Mutations in a helical minibinder against an InsH transposase domain

The target was a Verrucomicrobiae transposase InsH N-terminal domain-containing protein, possibly just one domain of it.

Target sequence: MPPHMMLALLVYCYSNGILSSRKIERATYRDVAVRFLTADTDPDPDTICTFRRKNLPAISKAFVEILQLACEMGLLKVG

Starting binder sequence: SEEERERKVRQLEELVRRFRQFIRARREHRNGSHRAKMVLRILLGLAMMLMQTLVEQIGSKPAEEIMDEVTEEHQEFMEEIRKEEAANQ

In silico complex, binder last:
Amino acid sequence: MPPHMMLALLVYCYSNGILSSRKIERATYRDVAVRFLTADTDPDPDTICTFRRKNLPAISKAFVEILQLACEMGLLKVG
Amino acid sequence: SEEERERKVRQLEELVRRFRQFIRARREHRNGSHRAKMVLRILLGLAMMLMQTLVEQIGSKPAEEIMDEVTEEHQEFMEEIRKEEAANQ
């Protein structure tokens, strides 16, 4: 699975409270948005866990960038 | 190493604080724009991913207990959001 698609899957799942690798795998079968994001691939729990560990810097960078956006939009108090 | 673990614990504690800040912000923007709500939900998801990964790297029972606590907080908040979205339809 392409890394950008896996990241999009995980952001979608975590943003919707689908937090375990097992629940994420089940969602690939039952959630139309998840199936669209996976492009008919079916990532197993080990693949998901490995992706998180392997791509921690990219996830961290996305977090910092979205955090900066939220601050610029006035959504968060400083400090 | 011990120093590395201590750094990760501090990072985890900071993320927990941010996670709770994002929950409060999302509640304060219940009547906000779709974009504001979307950005805050994405922040919550990213924070959860980072915390989960840090907890796995720390590997201690106290870190796992923290993760269990924030996971419960997240699930309760997601149910709150689902009810809000249902009420708007």
């Amino acid at each position: 699975m392409p890394p950008h698609m896996m990241l999009a899957l995980l952001v979608y799942c975590y943003s919707n409270g689908i937090l375990s690798s097992r629940k994420i795998e089940r969602a690939t079968y039952r959630d139309v948005a998840v199936r669209f994001l996976t492009a008919d691939t079916d990532p197993d729990p080990d693949t998901i866990c490995t992706f998180r560990r392997k791509n921690l810097p990219a996830i961290s960078k996305a977090f910092v960038e979205i955090l900066q956006l939220a601050c610029e939009m006035g959504l968060l108090k400083v400090g | 190493s011990e120093e590395e673990r201590e750094r990760k614990v501090r990072q985890l504690e900071e993320l927990v604080r941010r996670f709770r800040q994002f929950i409060r912000a999302r509640r304060e923007h219940r009547n906000g724009s779709h974009r504001a709500k979307m950005v805050l939900r994405i922040l919550l998801g990213l924070a959860m991913m980072l915390m989960q990964t840090l907890v796995e790297q720390i590997g201690s029972k106290p870190a796992e207990e923290i993760m269990d606590e924030v996971t419960e907080e997240h699930q309760e908040f997601m149910e709150e959001i689902r009810k809000e979205e249902a009420a708007n339809q």

The starting design was an 89-residue minibinder with three helices. Helix 2 made most of the contacts, laying I42, L43, L46, M49 and L50 on a hydrophobic target surface that included V11, Y14, I59, F63 and I66. Helix 1 rested F22 on target F63, L67 and L76, while helix 3 ran along target Y14 to L19. Nothing was measured in a laboratory: all structures and effects were computed. Each mutant was built on and compared with the best design so far, called the reference.

Mutant 1 was E28→R + A47→L + E56→M. E28 had no stable target contact, A47 grazed target F63, and E56 formed a salt bridge with target R52. Predicted binding was stronger, and this became the reference. R28 hydrogen-bonded to the backbone of target K77 and L47 packed against target F63, while M56 made no lasting contact. The added contacts may have outweighed the lost salt bridge.

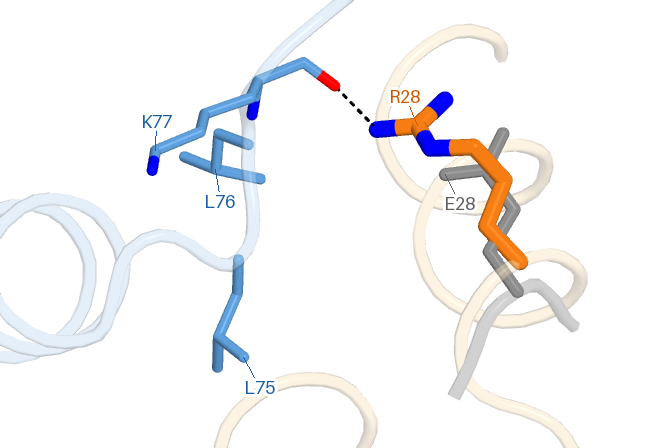
E28→R near target L75, L76 and K77, with the old side chain in gray, the new one in orange and target residues in blue. Throughout, dashed lines are the polar contacts of just the one model drawn; the discussion ignores those that don't recur across predictions.

Mutant 2 was L50→I + H74→Y. L50 lay on target I59, S60 and F63, and H74 on target L19. The pair was predicted to be beneficial and was carried forward. I50 exchanged target S60 for the more hydrophobic L56, while Y74 kept target L19 and hydrogen-bonded to the backbone of target Y14. Either change could have improved the fit.

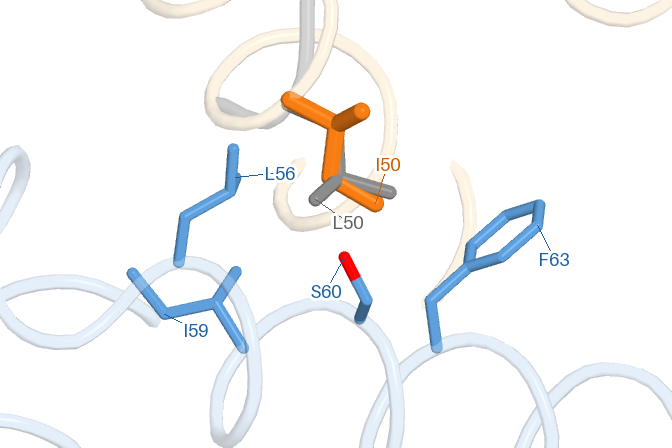
L50→I beside target L56, I59, S60 and F63.

Mutant 3 was E14→R + I50→L + Q75→L. E14 had no consistent contact, I50 touched target L56, I59 and F63, and Q75 hydrogen-bonded to the backbone of target G17. The calculation was neutral, so the reference stayed. R14 remained uninvolved, L50 regained its original contacts, and L75 of the binder packed on target G17. Tolerance of leucine at 50 hinted that Y74 mattered more in mutant 2, though neither was tested alone.

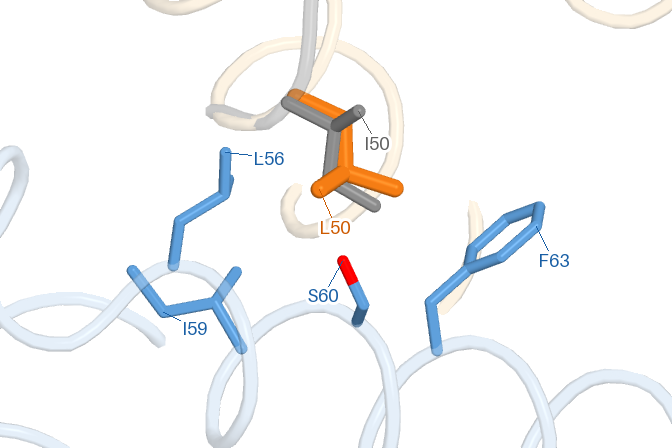
I50→L with target L56, I59, S60 and F63.

Mutant 4 was L46→Y + Y74→L. L46 sat against target A62, F63 and I66, while Y74 engaged target Y14 and L19. This was expected to be a much weaker binder. Y46 additionally reached target L7, V11 and I59, and L74 lost the hydrogen bond to target Y14. That loss, or forcing a large ring with a hydroxyl into a hydrophobic site, may have been responsible.

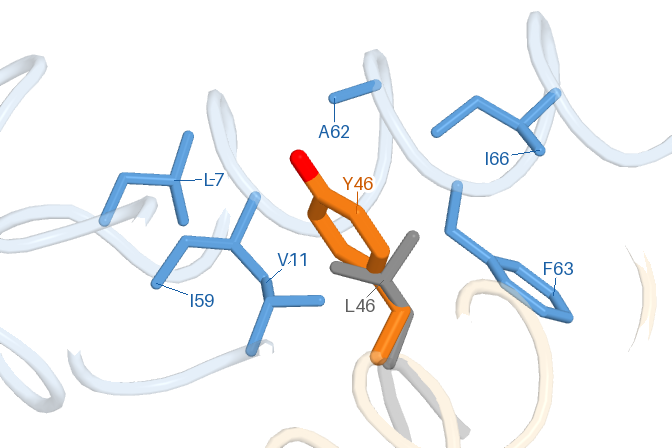
L46→Y among target L7, V11, I59, A62, F63 and I66.

Mutant 5 was L40→W + T53→Y. L40 contacted target L75, and T53 contacted target L56. The calculation disfavored the combination. W40 added target L76 and Y53 added target R53, but F22 left target L67 and Q52 lost its hydrogen bond to the backbone of target L19. The bulky rings may have disturbed their neighbors' fit.

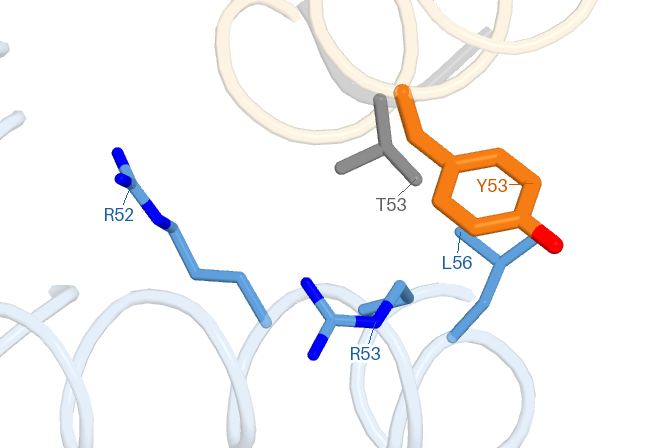
T53→Y next to target R52, R53 and L56.

Mutant 6 was R28→K + L47→A. R28 now lay against the like-charged target K77, and L47 against target F63. Predicted binding was essentially unchanged, and the reference was retained. K28 made no stable contact and A47 only brushed target F63, which binder L15 now touched. Apparently neither R28 nor L47 was essential in this background.

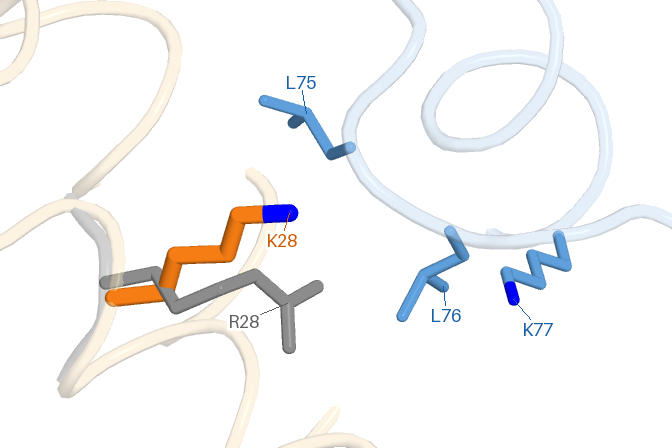
R28→K near target L75, L76 and K77.

Mutant 7 was G45→V + L47→Y + M49→F. G45 skimmed target Y14 and S15, L47 touched target F63, and M49 nestled among target L10, V11, Y14 and I59. The set was predicted to be strongly deleterious. V45 pressed on target Y14 and S15, Y47 stayed on target F63, and F49 traded target V11 for R52. Binder R41 and M78 lost contacts with target N16, suggesting that the added bulk shifted the helices.

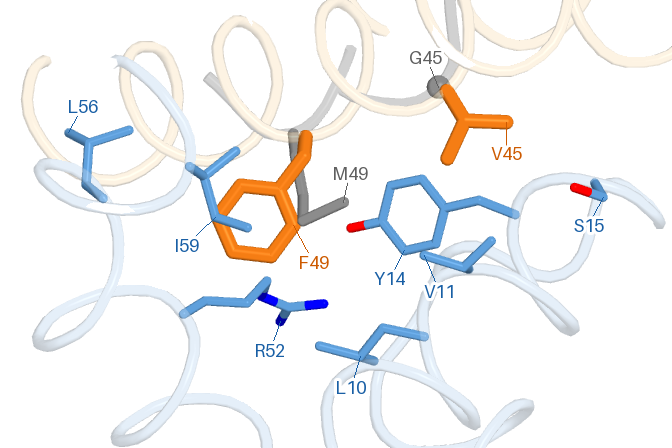
M49→F and G45→V with target L10, V11, Y14, S15, R52, L56 and I59.

Mutant 8 was R28→K + Y74→K + Q75→H. R28 touched target K77, while Y74 and Q75 hydrogen-bonded to the backbone at target Y14 and G17, respectively. These mutations were expected to reduce affinity sharply. K28 disengaged, K74 and H75 made only glancing contact, and binder R82 lost its hydrogen bond to target N16. Since K28 had been tolerated in mutant 6, the loosening of helix 3 was the likelier cause.

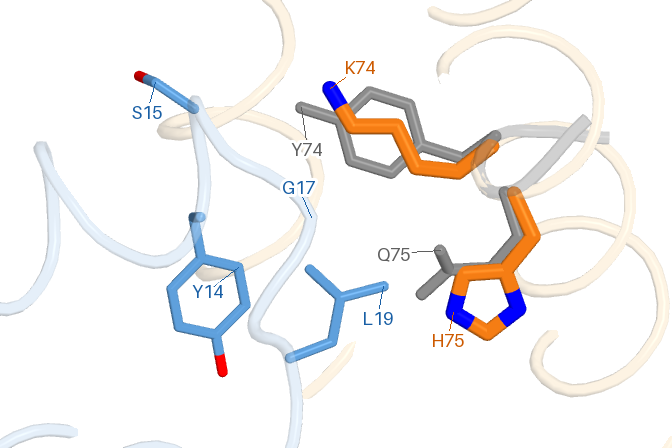
Y74→K and Q75→H beside target Y14, S15, G17 and L19.

Mutant 9 was M49→F + M56→H. M49 packed on target L10, V11, Y14 and I59, while M56 scarcely reached target R52. Predicted binding was weaker. H56 had no persistent contact, and F49 again left target V11, this time touching target R52 and L56. A rigid ring may follow this surface less well than flexible methionine, though a cost from H56 could not be excluded.

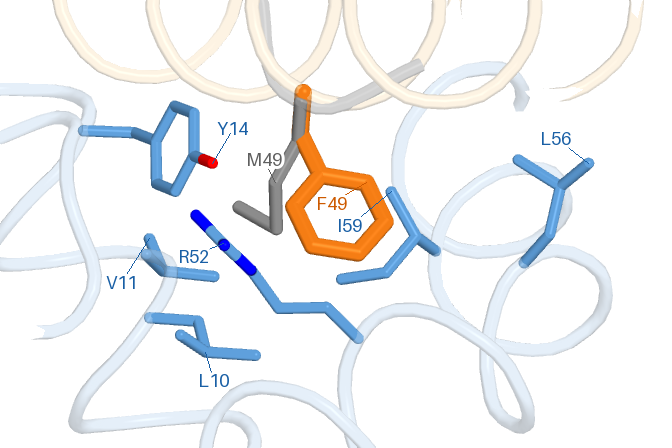
M49→F among target L10, V11, Y14, R52, L56 and I59.

Mutant 10 was L43→W + M78→Q. L43 rested on target F63, I66 and L67, and M78 on target N16. The pair was heavily disfavored by the calculation. W43 kept leucine's partners, but F22 lost target F63, perhaps crowded out by the indole. Q78 hydrogen-bonded to the backbone of target S15 and touched target N16 and G17, while R82 lost its bond to that stretch.

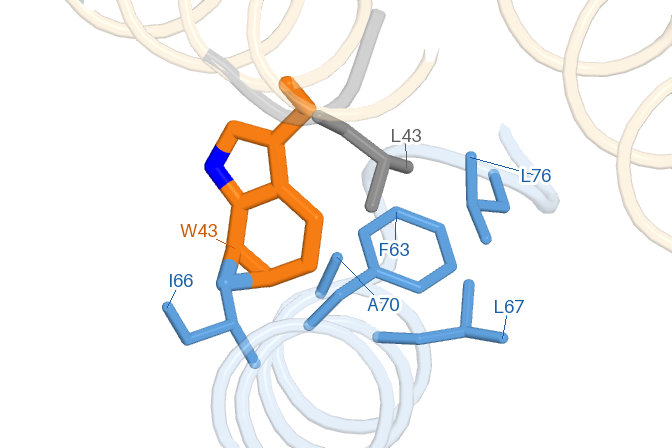
L43→W with target F63, I66, L67, A70 and L76.

Mutant 11 was Q52→I + Q75→N. In the reference, Q52 hydrogen-bonded to target Y14, R52 and the backbone of L19, and Q75 to the backbone of target G17. The result was expected to be a weaker binder. I52 retained only packing on target Y14, and the shorter N75 lost its hydrogen bond. Since mutant 3 had tolerated losing the bond at 75, removing the amide of Q52 was the more plausible cost.

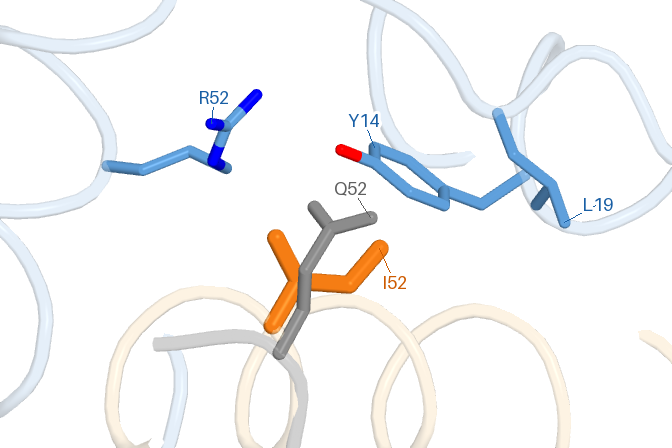
Q52→I near target Y14, L19 and R52.

Mutant 12 was F22→L + L40→R + L43→F. F22 spanned target F63, L67 and L76, L40 touched target L75, and L43 covered target F63, I66 and L67. Predicted binding was far weaker. L22 and R40 each touched only target L76, while F43 spread to target A70 and L76. Binder H29 and V39 also lost contacts, so the ring at 43 apparently could not make up for the disrupted hydrophobic packing around it.

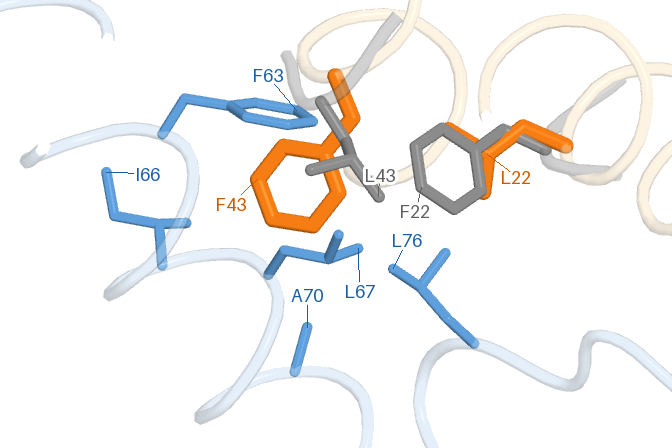
L43→F and F22→L against target F63, I66, L67, A70 and L76.

Mutant 13 was F22→N + R41→N + L46→H. F22 packed on target F63, L67 and L76, R41 hydrogen-bonded to target S15 and N16, and L46 lay on target A62, F63 and I66. Together they were predicted to be deleterious. N22 kept only target L76, N41 kept only its own backbone's bond to target S15, and H46 exchanged target I66 for V11. Both the shorter reach at 41 and polar groups on a hydrophobic surface could have contributed.

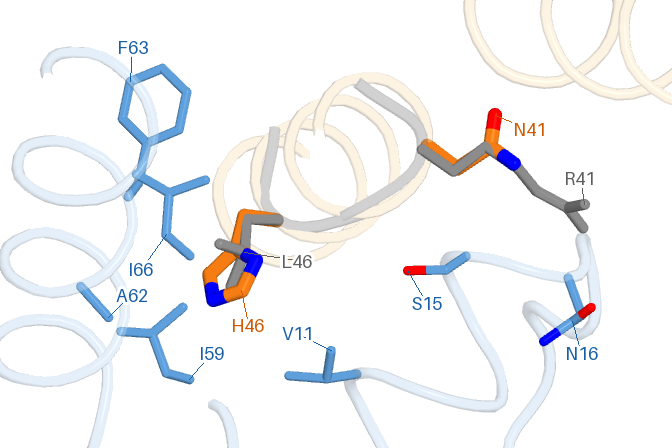
L46→H and R41→N with target V11, S15, N16, I59, A62, F63 and I66.

Mutant 14 was G45→H + I50→L. G45 lightly touched target Y14 and S15, and I50 packed on target L56, I59 and F63. A large reduction in affinity was expected. L50 made its earlier contacts and H45 pressed against target V11 and S15, while binder R41 and Q52 each lost a hydrogen bond. With L50 tolerated in mutant 3, the likely explanation was too little room for a side chain at 45, consistent with mutant 7.

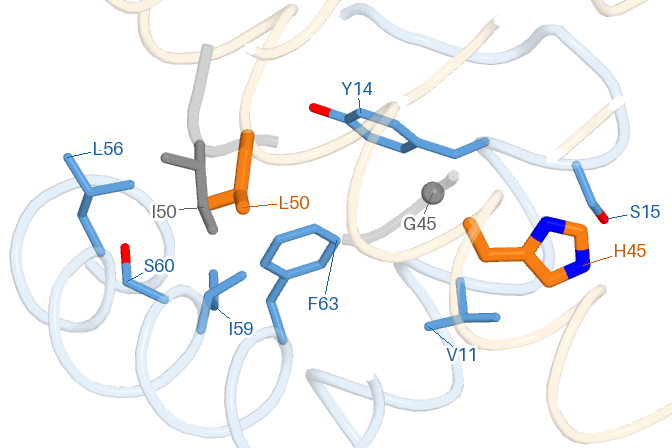
I50→L and G45→H with target V11, Y14, S15, L56, I59, S60 and F63.

Mutant 15 was M56→E + M78→I. M56 grazed target R52, and M78 lay on target N16. The calculation favored this pair, which became the reference. I78 stayed on target N16, while the restored E56 formed salt bridges with target R52 and R53, and binder Q52 and T53 gained contacts with these arginines. Charge pairing was a plausible reason, implying that mutant 1 had advanced despite M56, although I78 may also have helped.

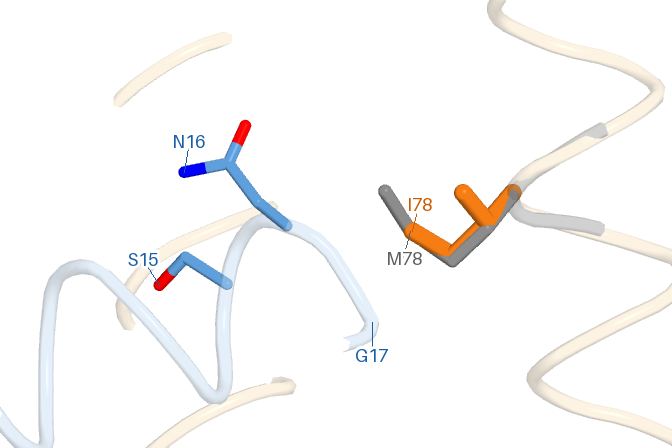
M78→I beside target S15, N16 and G17.

Mutant 16 was L40→Q + L46→Q. L40 contacted target L75, and L46 contacted target A62, F63 and I66. This was expected to be a far weaker binder. Q40 hardly reached the target and Q46 kept only target F63, while F22, R28 and H29 on helix 1 all lost contacts. The polar amides probably made poor substitutes for leucine against these nonpolar surfaces.

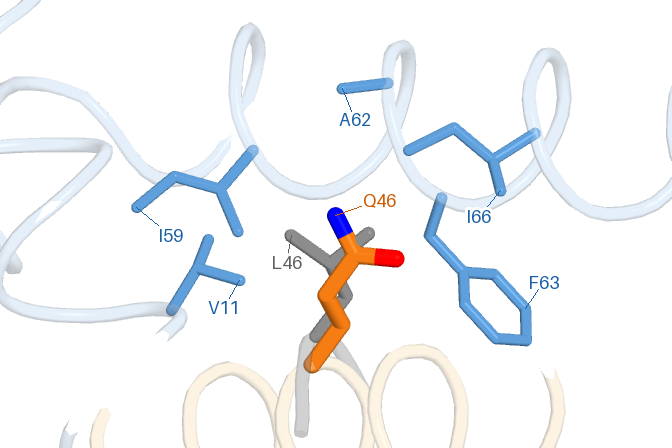
L46→Q among target V11, I59, A62, F63 and I66.

Mutant 17 was A36→T + T53→S. A36 touched target L75, while T53 hydrogen-bonded to target R52 and packed on target R53 and L56. The mutations were expected to reduce affinity. T36 kept its partner, but S53 held only target L56, and binder M49 and Q52 stopped packing on target R52. Threonine's methyl group may have helped position its hydroxyl and the nearby arginines.

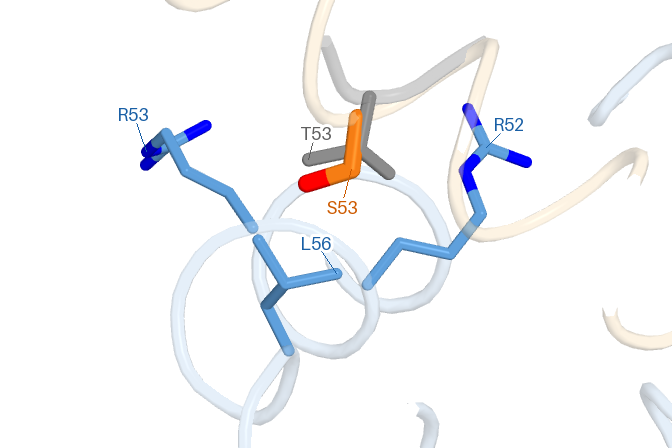
T53→S next to target R52, R53 and L56.

Mutant 18 was T53→A + I78→T. T53 engaged target R52, R53 and L56, and I78 lay on target N16. Predicted binding was weaker. A53 kept only target L56, and T78 touched target N16 and G17. Binder M49 and Q52 again lost packing on target R52, suggesting that T53 supported this cluster, though the effect of T78 was not separated.

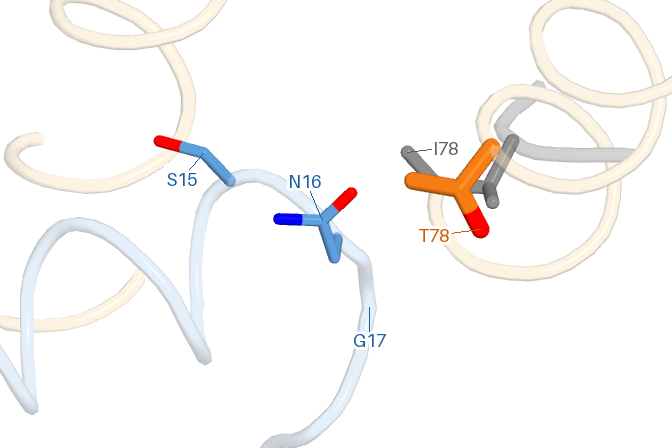
I78→T beside target S15, N16 and G17.

The best design was mutant 15, which differed from the start by E28→R + A47→L + L50→I + H74→Y + M78→I. Its interface was modelled with confidence, and its predicted binding was much stronger than that of the starting design.

Final binder sequence: SEEERERKVRQLEELVRRFRQFIRARRRHRNGSHRAKMVLRILLGLLMMIMQTLVEQIGSKPAEEIMDEVTEEYQEFIEEIRKEEAANQ

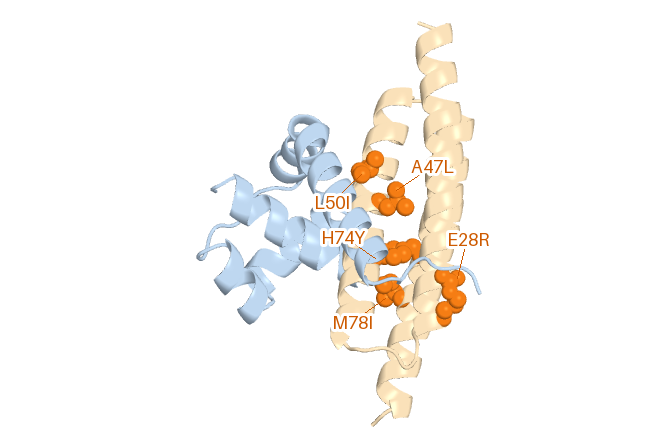
The final complex, with the target in pale blue, the binder in pale orange and side chains that differ from the start as orange spheres.

Because mutations came in groups, preferences at individual positions remain inferences. The predictions favored a closely fitted hydrophobic core: binder F22, L43 and L46 around target F63, M49 against target V11 and Y14, and L40 on target L75. Glycine at 45 seemed to leave room for the helices to meet, and either isoleucine or leucine served at 50.

Around that core, the predictions favored polar Q52 and T53 with acidic E56 facing target R52 and R53, and R41 against target S15. On helix 3, they favored tyrosine at 74, bonded to the backbone of target Y14, and a hydrophobic residue at 78, preferably isoleucine. Positions 28 and 47 appeared more forgiving.

The combinations the predictions disfavored included those with a side chain at 45, aromatic rings at 43, 46 or 49, polar residues at 22, 40, 46 or 78, or replacements for Q52, T53 or Y74. Bulkier residues often touched more of the target without improving predicted binding.